Designing a minibinder for a rhizobial cold-shock domain

The surface we are looking at is a set of strands and their neighboring loops, with exposed aromatic rings in the middle and mostly positive charges around the rim. It belongs to a CSD domain-containing protein from the Sinorhizobium/Ensifer group, and a helical minibinder of 93 residues covers it.

The target: MITGTIMRFDFNRGYGFVKPEDGSRAVYVDARALYRSGIKSIFPGQTFRFEIWKDEKGRIAARNLRL

The starting binder: SRAWREALIELAAEILKRFGVEGAEEIISKAEEAEDSAEAIAKVLDEVIKKNPNNEVLQFYLDSVIYLLLHADPEEGKERVKDVLKGVKEDFQ

Computed backbone of the complex, before any changes:
Amino acid sequence: MITGTIMRFDFNRGYGFVKPEDGSRAVYVDARALYRSGIKSIFPGQTFRFEIWKDEKGRIAARNLRL
Amino acid sequence: SRAWREALIELAAEILKRFGVEGAEEIISKAEEAEDSAEAIAKVLDEVIKKNPNNEVLQFYLDSVIYLLLHADPEEGKERVKDVLKGVKEDFQ
């Protein structure tokens, strides 16, 4: 698992980005990923452990997020 | 496609303009020179993010463009482009 921070999540559009602690490119995260991870609320600057997941179309996203 | 990358560079230009990023014209010129490669364009935008570490809203919108460049299917991504542009205008209008 990777550690990262969500600085901004757009609740109206249902997505944001997790910025990895190592400074690598931010990773897309959506409301579905948060819901499936059991995360019901977030605040700016909140830190998560997460996995990078790649779908069949090659899209990269954060999954399995933990506080 | 080249048309998709051109549209995303145009979106990036609007973002940089709205946020008043210094040197926006030079940044966009570099992105236009790199438009044959989505990764090369993304790297241009990554540098803007690195130079503006305290502007999380700017970073959010530039990360959105980078995501669209690298991972979006153009057909699926057209709606996301509209959403990003609308969000940028709402945050600064």
């Amino acid at each position: 698992m990777i550690t990262g921070t969500i600085m901004r999540f757009d609740f109206n559009r249902g997505y944001g980005f997790v910025k990895p602690e190592d400074g690598s490119r931010a990773v897309y995260v959506d409301a579905r990923a948060l819901y499936r991870s059991g995360i019901k609320s977030i605040f700016p600057g909140q830190t998560f452990r997460f996995e990078i997941w790649k779908d069949e179309k090659g899209r990269i996203a954060a999954r399995n997020l933990r506080l | 496609s080249r048309a998709w990358r051109e549209a995303l560079i145009e979106l990036a230009a609007e973002i940089l303009k709205r946020f008043g990023v210094e040197g926006a014209e030079e940044i966009i010129s570099k992105a236009e020179e790199a438009e044959d490669s989505a990764e090369a364009i993304a790297k241009v935008l990554d540098e803007v993010i690195k130079k503006n570490p305290n502007n999380e809203v700017l970073q959010f919108y530039l990360d959105s463009v980078i995501y669209l460049l690298l991972h979006a299917d153009p057909e699926e991504g057209k709606e996301r482009v509209k959403d990003v542009l609308k969000g940028v205008k709402e945050d600064f209008q």

Every complex here is a computer model, and every binding outcome is a prediction drawn from such models, with nothing measured.

The binder's fourth helix lies across the target's aromatic Y15, F17 and Y28, while acidic side chains on its third and fifth helices reach the target's R8, R13, R25, K57 and R59. Mutations are always in the binder, and each mutant is made from, and compared with, the best design so far.

We begin with D63->W and Y67->V, a pair predicted to be strongly deleterious. Both original residues, on the fourth helix, rest against the target's F17, and Y67 also meets its Y28. The mutant has no reliable docked position. Adding bulk at one site while removing a ring at the other may spoil the fit over F17.

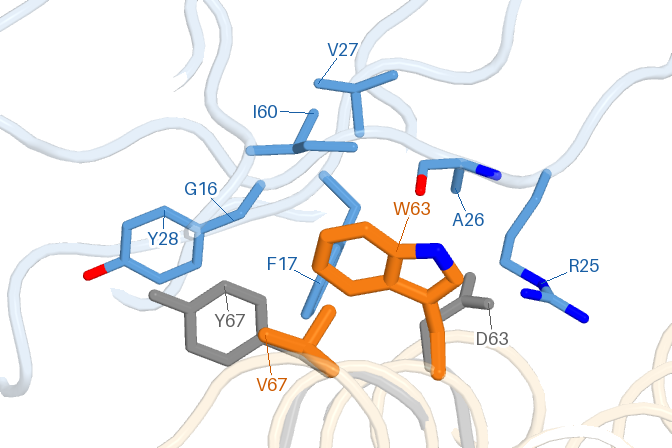
Y67->V and D63->W, overlaid on the earlier pose near the target's F17 and Y28, with old side chains gray, new ones orange and target residues blue. These views use one predicted model apiece and draw its polar contacts as dashes; the text goes by what most predictions agree on, which may be fewer bonds.

Next is H71->N, and the prediction is beneficial. The histidine, late in the fourth helix, lies against the target's R59 and I60. Asparagine keeps the R59 contact and hydrogen bonds to the backbone of I60, which a small amide is well suited to do. That bond plausibly outweighs some lost contacts with the target's R13. We carry N71 forward.

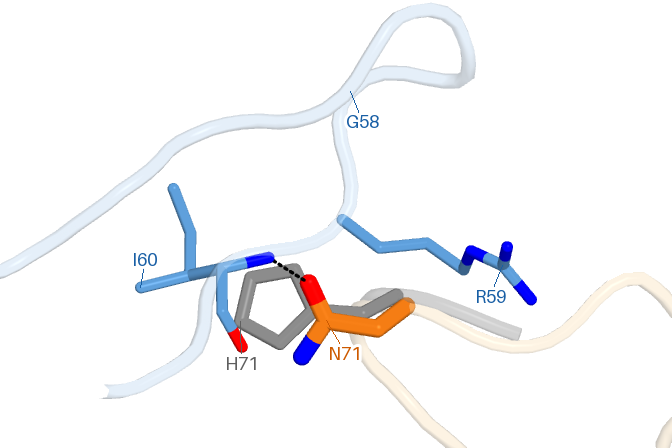
H71->N beside the target's G58, R59 and I60.

Together, E39->A, Y61->F and S64->N are predicted to be strongly deleterious. Alanine gives up a salt bridge to the target's R25, and phenylalanine loses a faint contact with its R8. Asparagine keeps serine's hydrogen bond to the target's Y15, but may crowd that ring and F17. We cannot separate these costs.

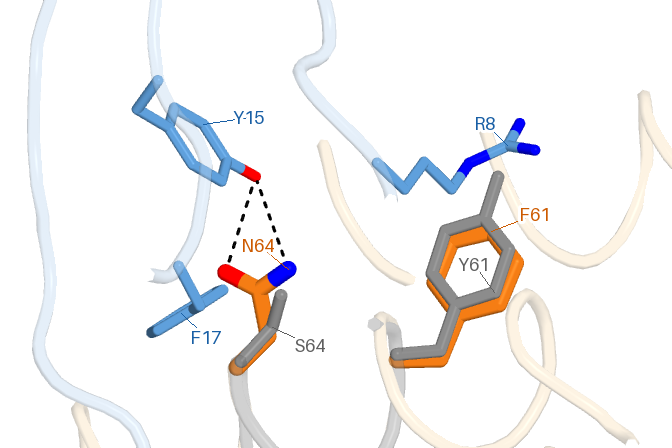
S64->N and Y61->F with the target's R8, Y15 and F17.

For A42->M, on the third helix, the prediction is strongly deleterious. Either side chain only grazes the target's R25, but the binder's E39 loses its salt bridge to that arginine. Perhaps methionine's length disturbs the pairing, a loss that renewed contacts with the target's R13 apparently cannot repay.

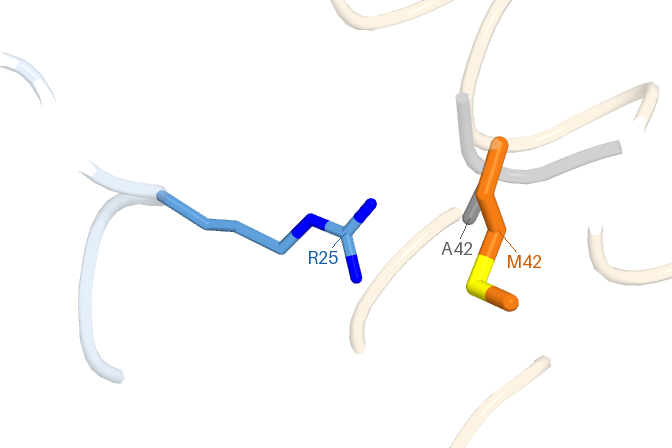
A42->M next to the target's R25.

Combining E56->Q with F60->M is predicted to be highly deleterious. Glutamine sits closer against the target's M7 than glutamate does. Methionine, however, retains only the target's R8 and F17, whereas phenylalanine also covers D10 and Y15. A broad ring probably fills this site better than a flexible chain.

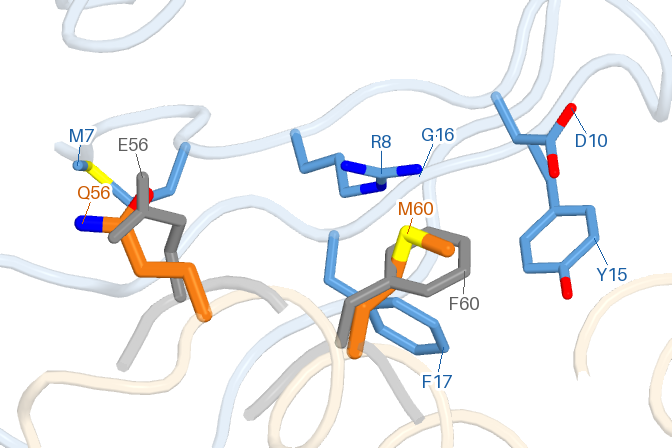
F60->M and E56->Q near the target's M7, R8, D10, Y15 and F17.

The mutant carrying E56->K, V84->K and D91->A comes out as strongly deleterious in the prediction. Originally, E56 brushes the target's M7 and R8, V84 brushes its Y15, and D91 forms a salt bridge with its R8. Now the binder cannot be placed with confidence. Trading acids away and adding lysines likely sets it against this positive surface.

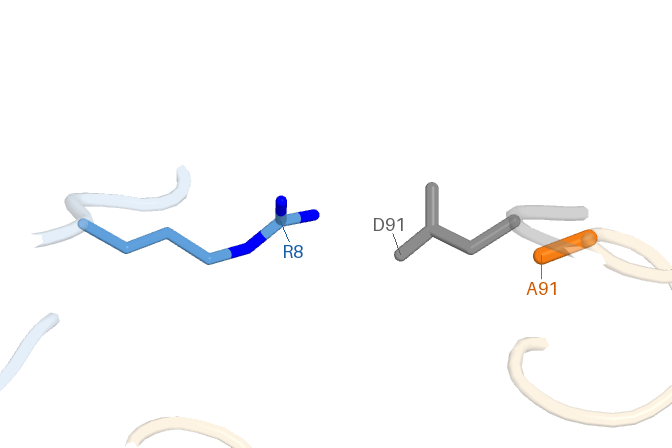
D91->A, overlaid on the earlier pose beside the target's R8.

R80->M with D91->A is predicted to be deleterious. On the fifth helix, methionine keeps arginine's contact with the target's Y15 but loses its hydrogen bond to Y28, while alanine gives up the R8 salt bridge. The binder's S64 also stops hydrogen bonding to Y15. Any of these polar losses could matter.

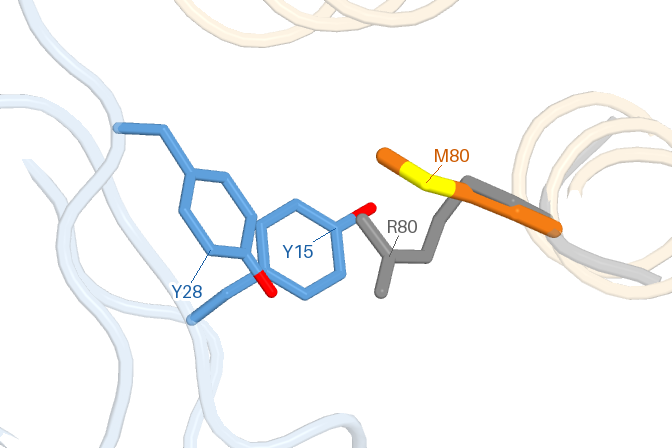
R80->M with the target's Y15 and Y28.

Now take D63->E, which is predicted to be strongly deleterious. Glutamate still touches the target's F17 and also reaches M7, but the neighboring binder residue S64 loses contact with F17. The charge is unchanged, so the likely problem is length: one extra methylene may unsettle the helix over this ring.

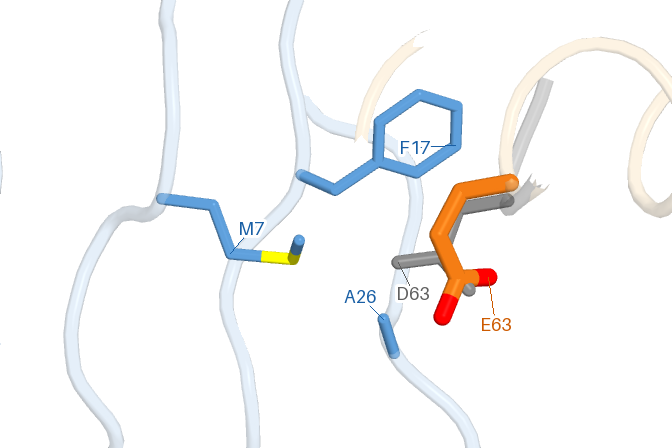
D63->E among the target's M7, F17 and A26.

With V57->A and K86->E, we get a mutant predicted to be beneficial. Alanine draws back from the target's R8, and the binder's Y61 gains a hydrogen bond to it. On the fifth helix, lysine's like-charge encounter with the target's R13 becomes a glutamate salt bridge, and the binder's E90 pairs with R13 too. The charge reversal is an appealing explanation, though it is not tested alone. Both mutations stay.

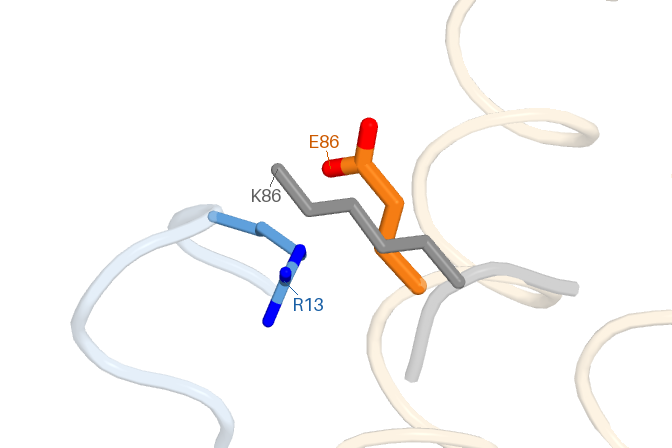
K86->E facing the target's R13.

The predicted effect of Q59->M and F60->L is strongly deleterious. Methionine exchanges glutamine's hydrogen bond to the target's K19 for contact with M7. Leucine touches the same target residues as phenylalanine, R8, Y15 and F17, but cannot stack like a ring. Either change could be responsible.

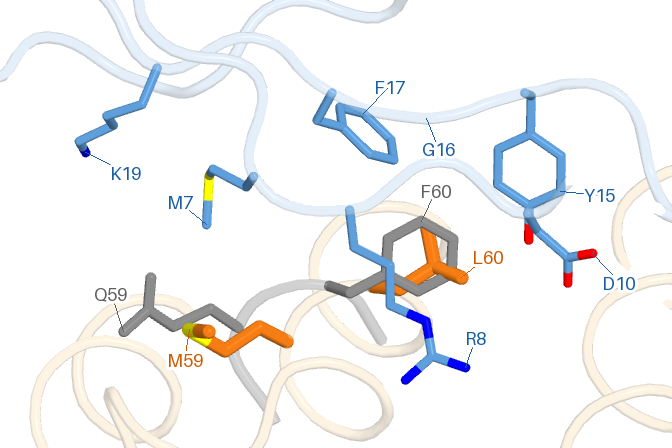
F60->L and Q59->M near the target's M7, R8, Y15, F17 and K19.

A57->D, D63->N and G87->D are jointly predicted to be highly deleterious. The new aspartates turn light contacts into salt bridges with the target's R8 and R13, but D87 also approaches its negative D10, and the binder's E90 lets go of R13. N63 stays on the target's F17 while the binder's S64 slips off it. Added acids evidently need the right surroundings.

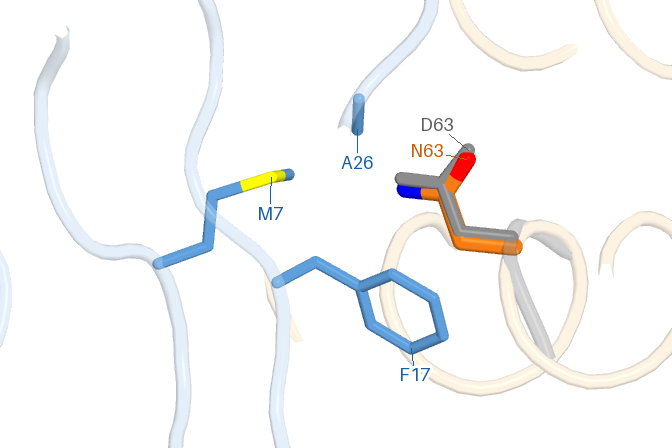
D63->N with the target's M7, F17 and A26.

R80->Q is predicted to be neutral. Glutamine loses arginine's contact with the target's Y15 and its hydrogen bond to Y28, so these seem dispensable. That suggests the earlier cost of R80->M with D91->A comes from losing D91, although methionine may behave differently from glutamine. We keep R80.

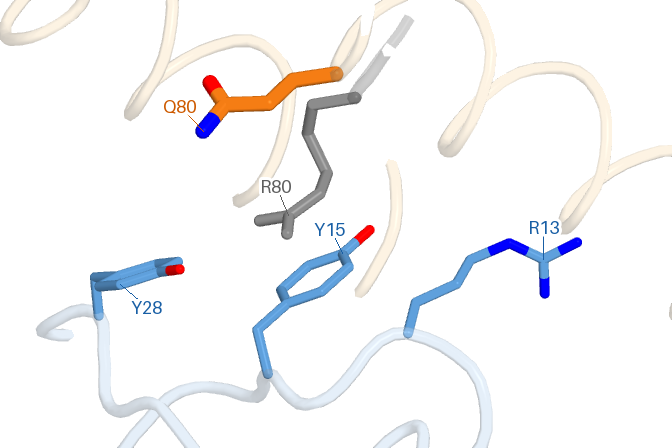
R80->Q near the target's R13, Y15 and Y28.

For A57->D, N71->E and E90->D, the predicted result is strongly deleterious. D57 again pairs with the target's R8, and D90 preserves the salt bridge to its R13. E71 touches the target's I60 but loses the backbone hydrogen bond, perhaps because a carboxylate cannot donate one as an amide does. The other two mutations may share the blame.

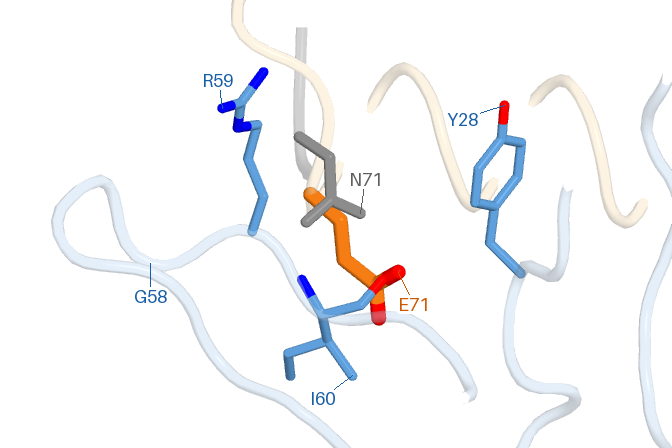
N71->E beside the target's Y28, G58, R59 and I60.

Shortening a fourth-helix side chain with L70->A is predicted to be neutral. Leucine's contact with the target's R25 disappears, as does the salt bridge from the binder's D46 to that arginine. Neither appears essential here, and we retain leucine.

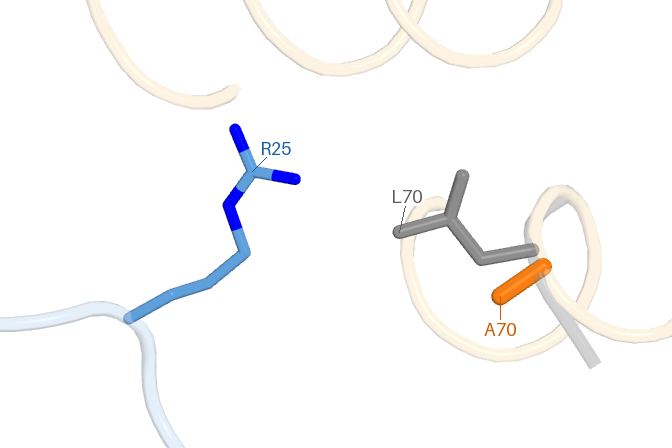
L70->A at the target's R25.

The prediction for L70->I is neutral as well. Isoleucine makes only glancing contact with the target's R25, where leucine lies against it, again suggesting that this contact contributes little. L70 stays.

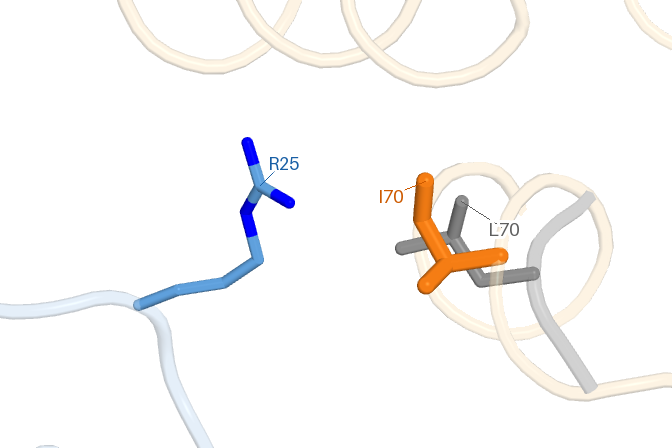
L70->I alongside the target's R25.

N52->H, E56->I and L68->I together are predicted to be beneficial. Positions 52, in a loop, and 68, on the fourth helix, have no lasting target contact before or after. Position 56 stays against the target's M7, a greasy partner that should suit isoleucine better than glutamate. The binder's D73 also gains a salt bridge to the target's K57. We cannot assign the credit, and all three go forward.

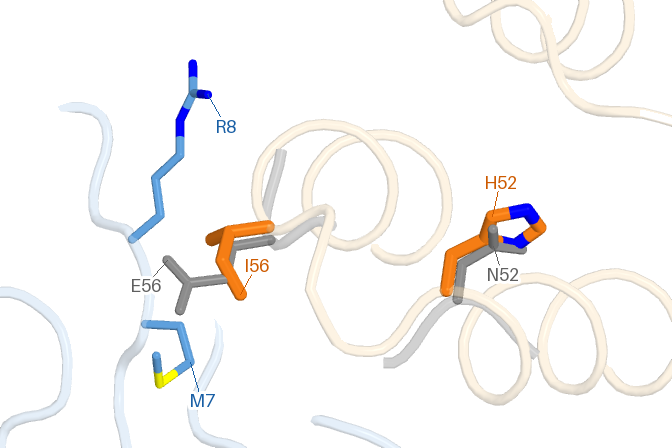
E56->I and N52->H, with the target's M7 and R8.

Pairing E39->S with D63->W is predicted to be strongly deleterious. E39 had formed a salt bridge with the target's R25 and D63 had rested on its F17, but the mutant finds no dependable binding position. Both mutants with W63 behave this way, consistent with little room there, though neither isolates it.

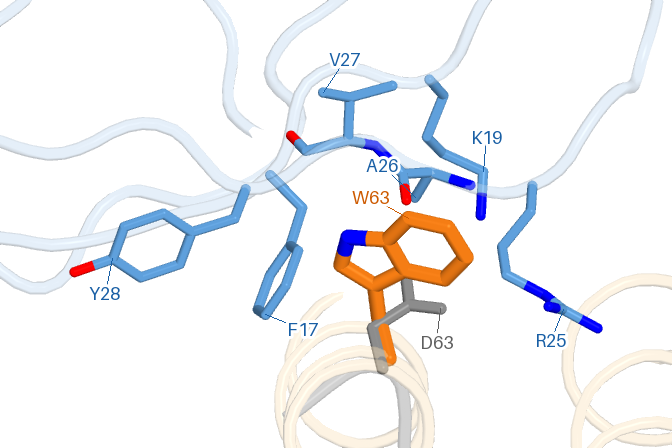
D63->W, overlaid on the earlier pose near the target's F17, K19, R25 and Y28.

D46->S and L70->Y give a strongly deleterious prediction. Both positions lose contact with the target's R25, the binder shifts, and its N71 no longer hydrogen bonds to the target's I60. Since L70->A loses the same R25 contacts without a predicted penalty, tyrosine's bulk is a plausible cause, though serine may contribute.

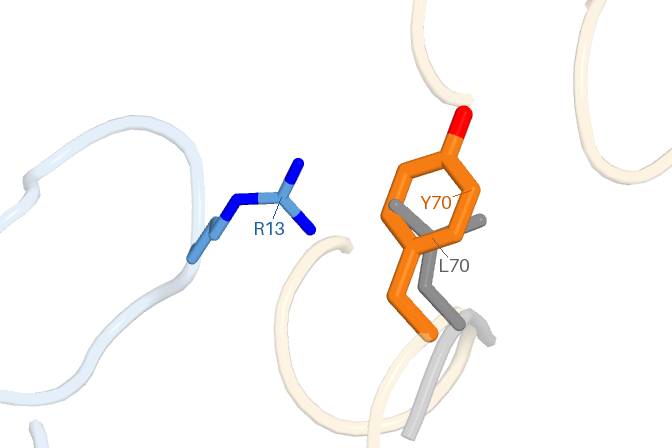
L70->Y, with the old binder overlaid on the new pose and the target's R13 drawn.

The best design overall carries N52->H, E56->I, V57->A, L68->I, H71->N and K86->E. It is predicted to be a large improvement on the start, with a confidently modeled interface.

Its sequence: SRAWREALIELAAEILKRFGVEGAEEIISKAEEAEDSAEAIAKVLDEVIKKHPNNIALQFYLDSVIYILLNADPEEGKERVKDVLEGVKEDFQ

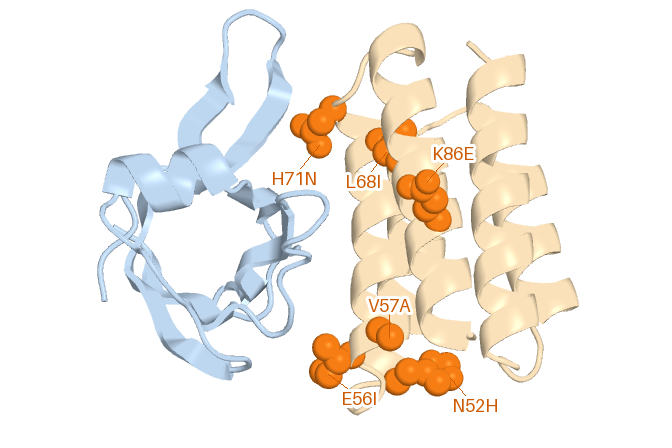
The final complex, with the target pale blue, the binder pale orange and side chains that differ from the start as orange spheres.

So what does this target want? Over its aromatic center, the predictions favor a closely fitted fourth helix, with the binder's F60 and Y67 supplying rings and D63 and S64 staying short. The clearest single lessons are to keep aspartate's length at 63 and to use asparagine at 71, within reach of the target's I60 backbone. With evidence only from combinations, they also favor hydrophobic I56 against the target's M7 and polar Q59 toward its K19.

Around the rim, the predictions favor well-placed binder acids: E39 for the target's R25, E86 and E90 for R13, D91 for R8, and D73 and E76 for K57 and R59. Binder position 70 tolerates alanine or isoleucine, and 80 tolerates glutamine. The models argue against bulk at 42 and 63, and probably against tyrosine at 70, added lysines facing the target, and extra acids at 57 or 87, even when these form salt bridges.